# Substitutions in a nanobody designed against Mammaliicoccus glyoxalase

The starting design was a 117-residue nanobody (VHH) modelled with all three CDRs against a glyoxalase from Mammaliicoccus. Structures and binding outcomes here were computed, and no affinity measurement supports them.

Target sequence: MYQLKNWDHVQLSAPKGSEDKARYFYCNQLGFKEVEKPESLRGNGGVWFNINQIDLHIGIEEEFEPLKKAHPAINVENLDDLKEHLTNEKIEFKADNRFPDANRIHLLDPFGNRLEFIEKQ

Starting nanobody: EVQLVESGGGLVQPGGSLRLSCAASGGFSTFPRLGWFRQAPGKEREFVAAIYVNWGKPAYADSVKGRFTISADNSKNTAYLQMNSLKPEDTAVYYCAKDVFGDWTDWGQGTLVTVSS

Predicted structure:
Amino acid sequence: MYQLKNWDHVQLSAPKGSEDKARYFYCNQLGFKEVEKPESLRGNGGVWFNINQIDLHIGIEEEFEPLKKAHPAINVENLDDLKEHLTNEKIEFKADNRFPDANRIHLLDPFGNRLEFIEKQ
Amino acid sequence: EVQLVESGGGLVQPGGSLRLSCAASGGFSTFPRLGWFRQAPGKEREFVAAIYVNWGKPAYADSVKGRFTISADNSKNTAYLQMNSLKPEDTAVYYCAKDVFGDWTDWGQGTLVTVSS
Repeated sequence: MYQLKNWDHVQLSAPKGSEDKARYFYCNQLGFKEVEKPESLRGNGGVWFNINQIDLHIGIEEEFEPLKKAHPAINVENLDDLKEHLTNEKIEFKADNRFPDANRIHLLDPFGNRLEFIEKQ
Repeated sequence: EVQLVESGGGLVQPGGSLRLSCAASGGFSTFPRLGWFRQAPGKEREFVAAIYVNWGKPAYADSVKGRFTISADNSKNTAYLQMNSLKPEDTAVYYCAKDVFGDWTDWGQGTLVTVSS
């Protein structure tokens, strides 16, 4: 009998030549660390990131257009500290406190991919 | 907060050219897409052109395709609208705006383009 366990990674897409912009946003601004791609996959472009138990891949897509609704959500501790950090980095976000047991924000990466950060009470 | 400031409007004869600029004071890193719109007297604001500021991919209204070119210069945090082969029908106040979460926001003050012989 098989068993589903947990996410291994999430992949988002970006246009060709986006690797340095992705590094700046995800590493310098959000605190991810770049991880090496397997050698067999390096020719495809893109860049892989990790923070804690979160693996995020930015893959290159030729005819890229960001999706408007589809997005990953990341659990965060101290969401208010994240909001202050994003403000200091001049990254816009929308807050949504309509959930009775969670606070969340949405933001866009440089390519228009939506990201959600959520703190459950 | 990003402020958008349009410039480059003026009076030009039919067939002439103008280049509009839209400068983003907060920089391009805070939003993915910038658009140009225009409003002629007595008409509703209409879409002209848009571009993803960090990687390209322009889009145009049918009425300006082949005549107008949108571009972005990330190093100057400025987008441009090159308008060629201008017609009297292009007379309008031109606005730029940013697209965040699918909504056009943070409209500039506008720059007037008058195409008249």

Numbering is sequential along each chain. CDR1 lay against the target's K90, I91, L108 and G112, while CDR2 reached its K21, P110 and the loop around F64. CDR3 rested on the target's strand residues K94 and H106 to L108 and formed a salt bridge with E92. Each variant was compared with the parent sequence, meaning the best design up to that point.

## T30R/W55V

In CDR1, T30 lay against target K90 and I91; in CDR2, W55 covered target P15, F64, P66 and F111. Replacing both was predicted to be damaging. The variant could not be placed reliably on the target, and neither substitution could be singled out as the cause.

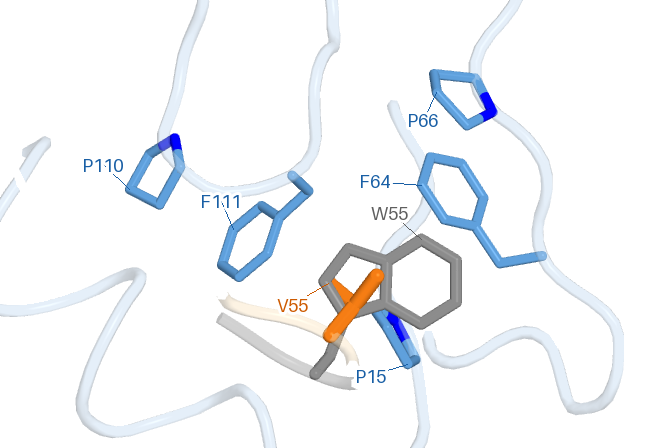
W55V beside target P15, F64, P66 and F111, with the old side chain in gray, the new one in orange and target residues in blue. Only one of the repeated predictions is pictured each time, with dashes for its possible hydrogen bonds; the description keeps to bonds found in a majority of the models.

## K98D

K98 in CDR3 formed the salt bridge with target E92. Predicted binding was weaker with aspartate. No dependable pose emerged, plausibly because an attractive charge pair had become a repulsive one.

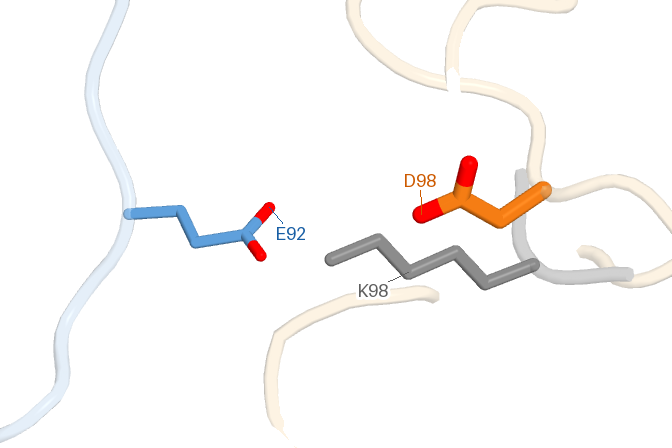
K98D beside target E92.

## K57L/F101R

K57 in CDR2 paired with target E65 and hydrogen-bonded to the F64 backbone, while F101 in CDR3 rested on target K94, H106, L107 and L108. The combination was predicted to be damaging. Its placement was uncertain, but leucine cannot make lysine's polar contacts, and arginine may have suited the partly hydrophobic, positively flanked strand surface poorly.

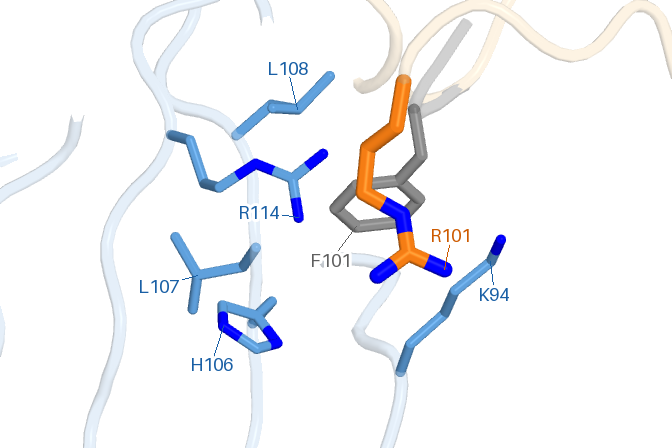
F101R, overlaid on the parent pose, near target K94, H106, L108 and R114.

## T30D/F101D

Aspartates replaced T30, next to target K90 and I91, and F101, on the target's strands. Predicted binding weakened. The model settled on no clear arrangement; loss of hydrophobic cover over target L107 and L108 was one possible cause.

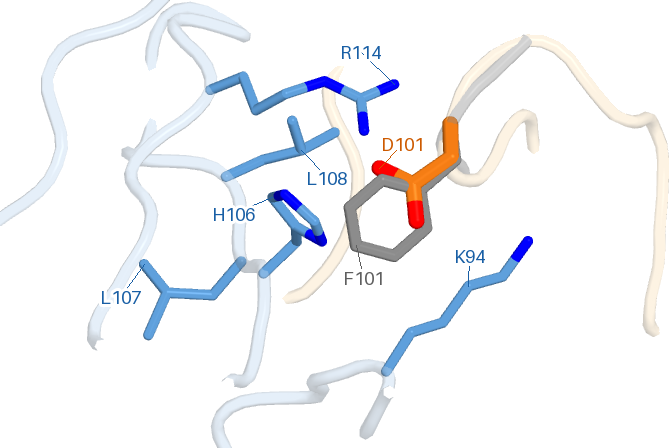
F101D, overlaid on the parent pose, near target K94, H106, L108 and R114.

## D103Y

D103 in CDR3 only grazed target K94. Tyrosine here was predicted to be damaging. The pose became unreliable, which so slight a contact did not readily explain, although a negative charge near the lysine may have helped.

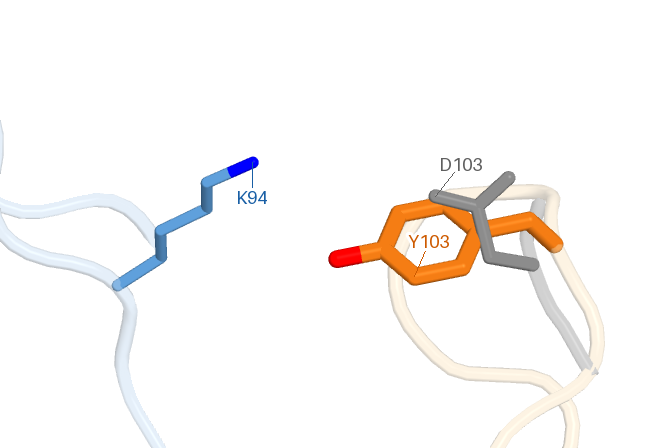
D103Y beside target K94.

## F101L

This variant changed only F101, the ring lying on target K94, H106, L107 and L108. The substitution was predicted to be advantageous and entered the parent sequence. Leucine kept those contacts and added target R114, including a hydrogen bond through its own backbone. A smaller hydrophobic side chain probably let the loop sit closer.

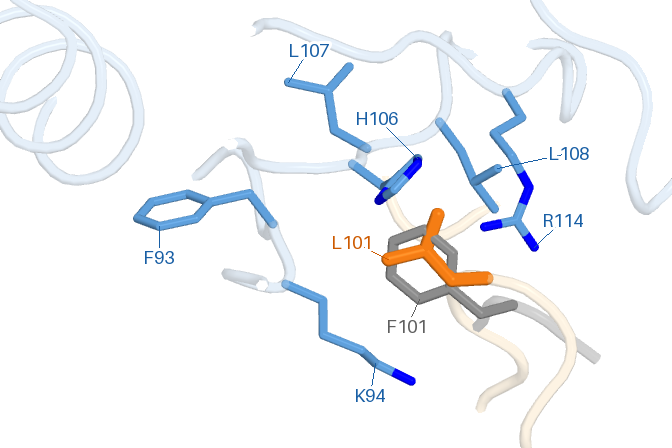
F101L among target K94, H106, L107, L108 and R114.

## S29F/T30W/V100F

In CDR1, S29 had no lasting contact and T30 now only brushed target K90 and E92; in CDR3, V100 lightly touched target E92, K94 and L108. Predicted binding was stronger, and all three substitutions were carried forward.

F100 settled against target E92, F93 and L108, and binder Y52 gained contact with target E65. F29 still had no steady partner, and W30 just reached target P110. Better filling at position 100 was the most visible explanation, though it was not isolated.

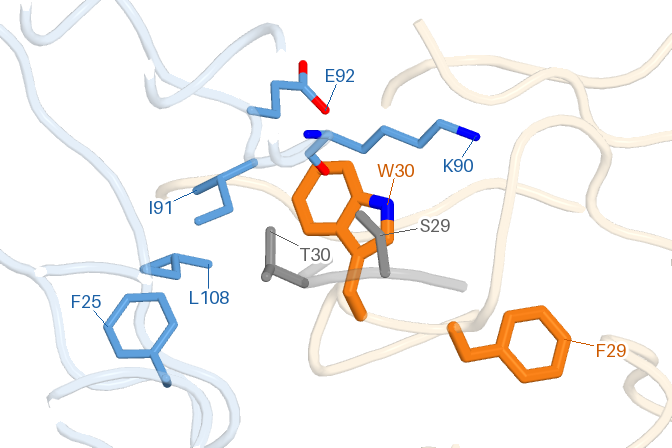
T30W and S29F near target F25, K90, I91, E92 and L108.

## P32V/F100Y

P32 in CDR1 sat against target L108 and G112, and F100 against target E92, F93 and L108. The pair was predicted to be severely damaging. V32 made only glancing contacts, while Y100 hydrogen-bonded to the backbone of target E92 and F93. Those bonds apparently did not offset either the loss of proline's rigid, close fit or the cost of burying a hydroxyl.

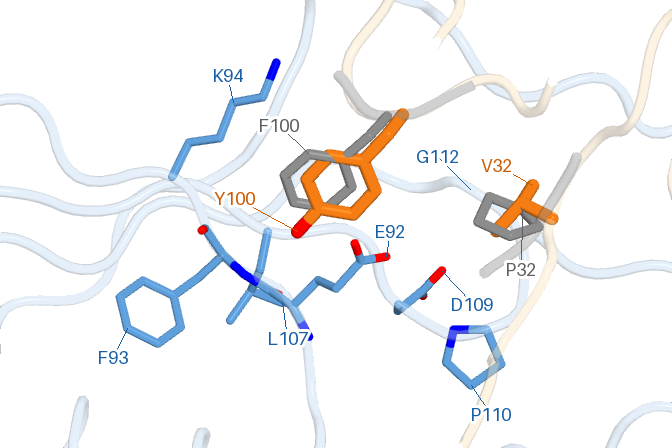
F100Y and P32V near target E92, F93, P110 and G112.

## W30S/F100V

W30 was skimming target P110, whereas F100 lay firmly on target E92, F93 and L108. With both rings removed, predicted binding was much weaker. S30 hydrogen-bonded to the target K90 backbone, but V100 kept only E92, and binder L101 lost its hydrogen bond to target R114. Reduced hydrophobic packing was the likely cost.

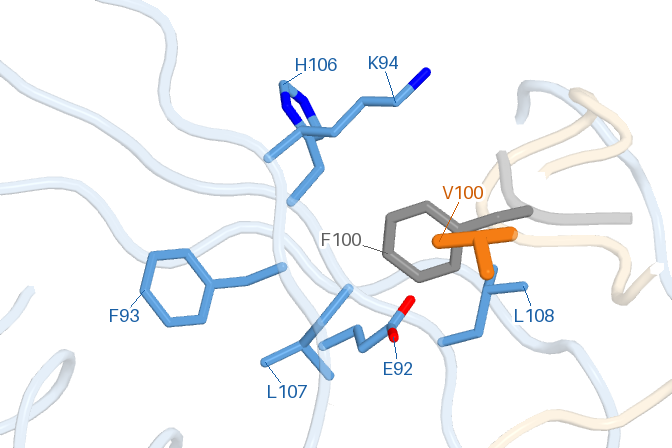
F100V near target E92, F93 and L108.

## Y52P/K98E

Y52 in CDR2 leaned on target E65 and P66, and K98 paired with target E92. This variant was predicted to be strongly damaging. No trustworthy pose was obtained. As with K98D, an acid probably opposed target E92, and proline may also have distorted CDR2.

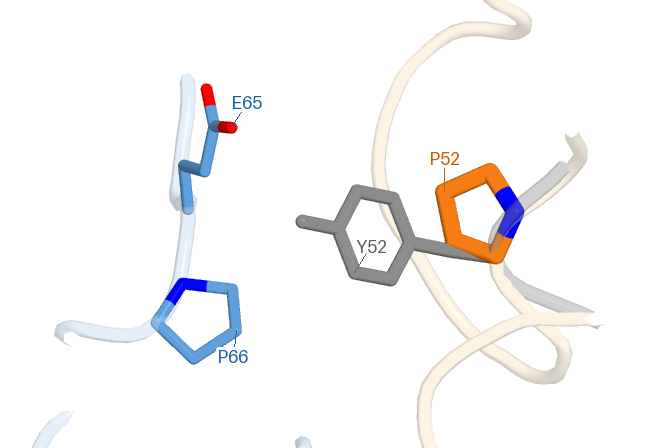
Y52P, overlaid on the parent pose, beside target E65 and P66.

## P58A/D99E

P58 in CDR2 had no regular target contact, and D99 in CDR3 was in marginal contact with target L108. Predicted binding was much stronger, and both substitutions joined the parent sequence.

E99 formed a salt bridge with target K68, probably because its extra methylene gave the necessary reach. Binder F29 and W30 gained contact with target K90 and K21, respectively, while binder P32 left target G112 and binder D103 lost a salt bridge to target K94. A58 touched nothing steadily, but an effect on loop shape remained possible.

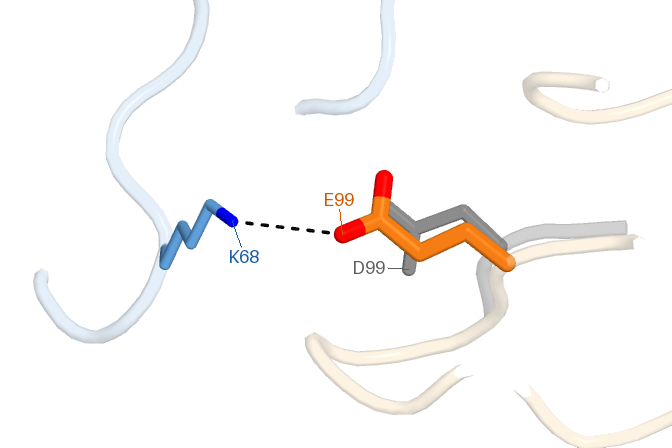
D99E beside target K68.

## E99M/L101A

E99 held the salt bridge to target K68, and L101 spanned target K94, H106 to L108 and R114. Together these substitutions were predicted to be highly damaging. M99 found no stable partner, and A101 retained only R114. Binder F100 spread onto target K94 and L107, but this apparently could not replace the missing charge pair and leucine packing.

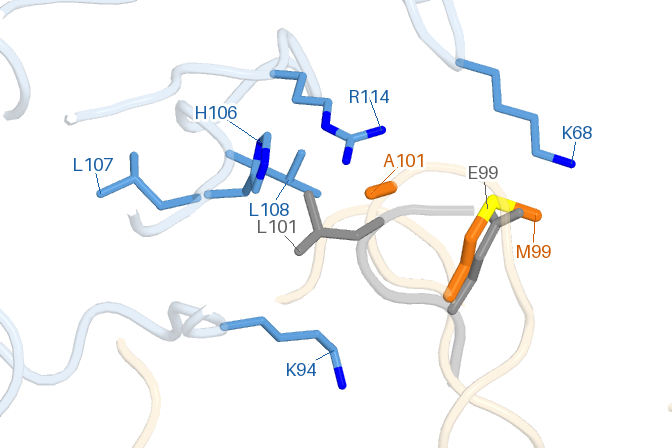
L101A and E99M near target K68, K94, H106, L108 and R114.

## F31I/W55G

F31 in CDR1 made no consistent target contact, while W55 covered target P15, F64, P66 and F111. The variant was predicted to be advantageous and became the parent sequence.

I31 likewise stayed clear of the target, and G55 only brushed P15. Binder N54 gained contact with target K21, and binder K57 reached target E63 and bonded backbone to backbone with F64. Binder L101 lost target L107 and its hydrogen bond to R114. Glycine may have allowed a turn that neither tryptophan nor the earlier valine favored, although I31 could also have contributed.

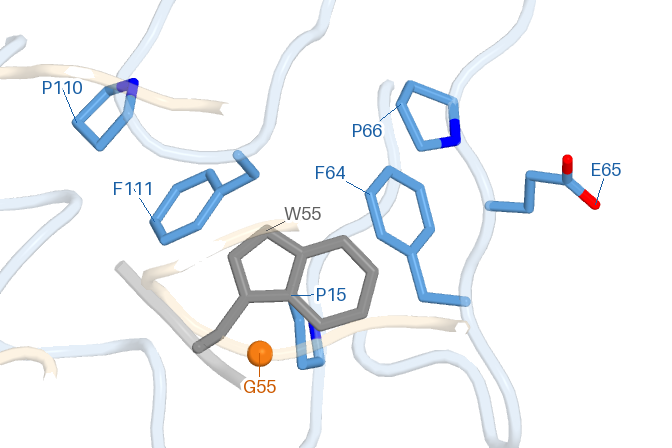
W55G near target P15, F64, P66 and F111.

## W30S

By now W30 lay against target K21, F25 and P110 and hydrogen-bonded to Q29. Predicted binding was weaker with serine. S30 scarcely reached P110, and a new hydrogen bond from binder N54 to target K21 did not make up the difference. This single substitution suggested that the large ring usefully bridged the target's helix and its P110 loop.

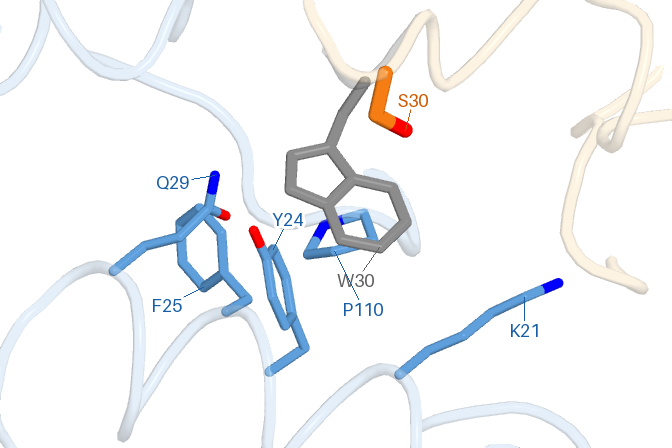
W30S near target K21, F25, Q29 and P110.

## K57G

K57 contacted target E63, formed a salt bridge with E65 and shared a backbone hydrogen bond with F64. Glycine was predicted to be tolerated, with essentially no change, and was not adopted. G57 kept only a faint contact with F64, while binder Y52 and N54 gained hydrogen bonds to target K68 and K21. These may have compensated, or the salt bridge may have contributed little.

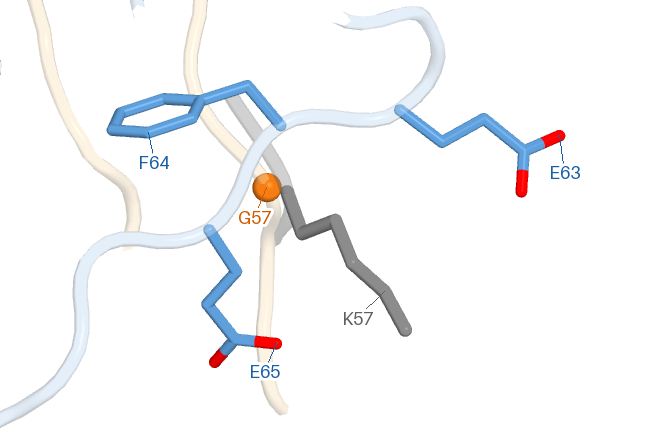
K57G beside target E63, F64 and E65.

## F28Q/L101D

F28 in CDR1 rested on target K90 and E92, and L101 on target K94, H106, L108 and R114. Predicted binding became far weaker. Q28 kept its neighbors and added target I91, and D101 formed salt bridges with K94 and R114. However, D101 no longer covered H106 and L108, and binder F29 lost its hold on target Y24 and K90. The new charge pairs seemed a poor exchange for that packing.

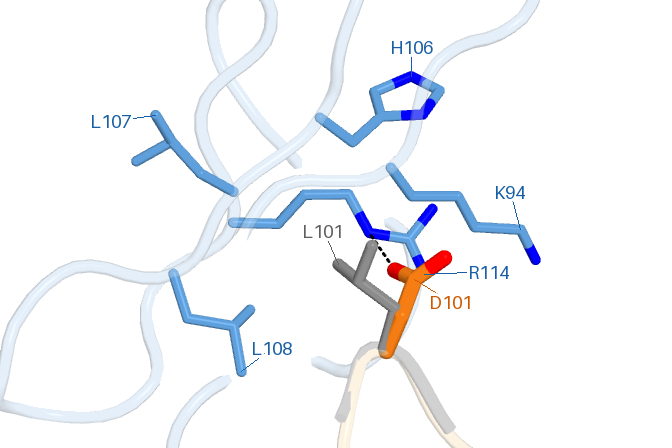
L101D among target K94, H106, L108 and R114.

## F28Y

Here a hydroxyl was added to F28, the ring against target K90 and E92. The change was predicted to be tolerated, and with no clear gain the parent sequence was kept. Y28 retained E92 but not K90, suggesting that this particular lysine contact mattered little.

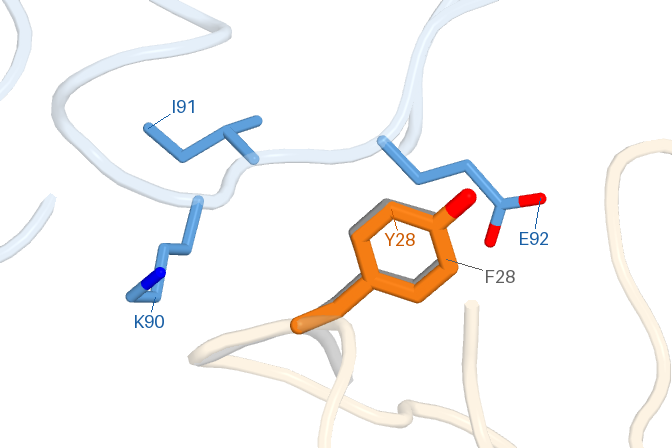
F28Y beside target K90, I91 and E92.

## F28I/R33Y/D103P

F28 touched target K90 and E92, R33 in CDR1 sat near the like-charged target K68, and D103 grazed target K94. The combination was predicted to be very damaging. I28 kept only E92, Y33 lightly touched K68, and P103 had no steady contact. Binder W30 also lost target K21 and Q29. Any relief of charge repulsion was apparently outweighed, perhaps by altered loop shapes, but no one substitution could be blamed.

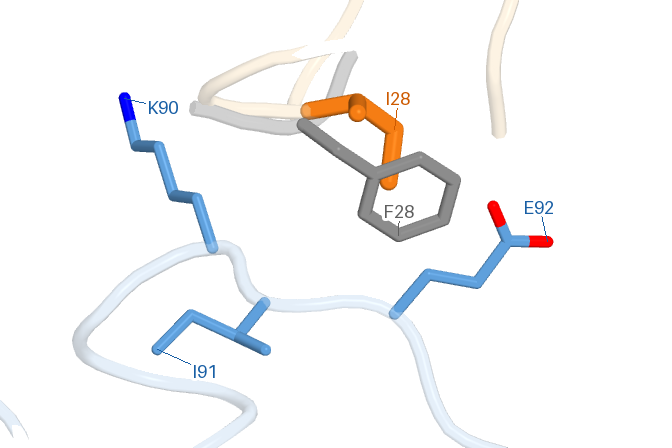
F28I beside target K90, I91 and E92.

## What the predictions favor against this target

The best design was the F31I/W55G variant, carrying S29F/T30W/F31I/W55G/P58A/D99E/V100F/F101L relative to the start. Its predicted binding was much stronger than the starting design's, and its interface was modelled with confidence.

Final nanobody: EVQLVESGGGLVQPGGSLRLSCAASGGFFWIPRLGWFRQAPGKEREFVAAIYVNGGKAAYADSVKGRFTISADNSKNTAYLQMNSLKPEDTAVYYCAKEFLGDWTDWGQGTLVTVSS

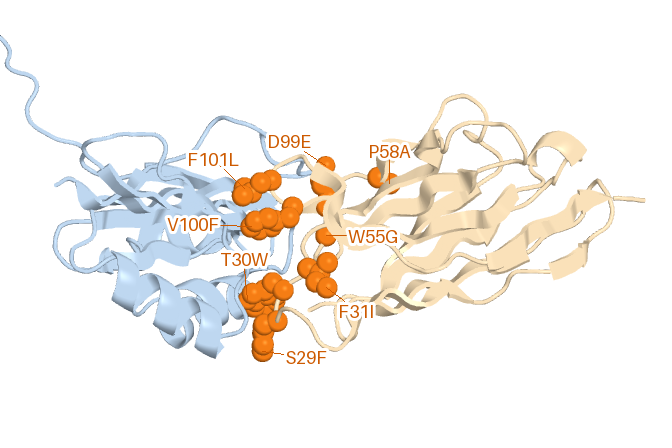
The final complex, with the target in pale blue, the binder in pale orange and side chains that differ from the start as orange spheres.

The predictions favored a CDR3 with two complementary charges followed by two hydrophobic residues. Binder K98 paired with target E92, and the long acidic side chain of E99 reached target K68. F100 covered target F93, L107 and L108, while leucine at 101 suited the surface between target K94, H106 and R114 better than phenylalanine did.

In CDR1, the models favored tryptophan at 30, against target K21, F25 and P110. It was flanked by F29 on target Y24 and K90 and by P32 on target L108 and P110, neither tested alone. Position 28 accepted either phenylalanine or tyrosine. CDR2 needed neither the large ring at 55 nor, in the final background, the lysine at 57, while Y52 and N54 remained against target P66 and P110.

The predictions argued against an acid at 98, serine at 30 and tyrosine at 103. Evidence from combined substitutions also disfavored charged or very small residues at 101, valine or tyrosine at 100, and proline at 52 or 103. Variants that gained hydrogen bonds or salt bridges while giving up hydrophobic packing around target L108 consistently had weaker predicted binding.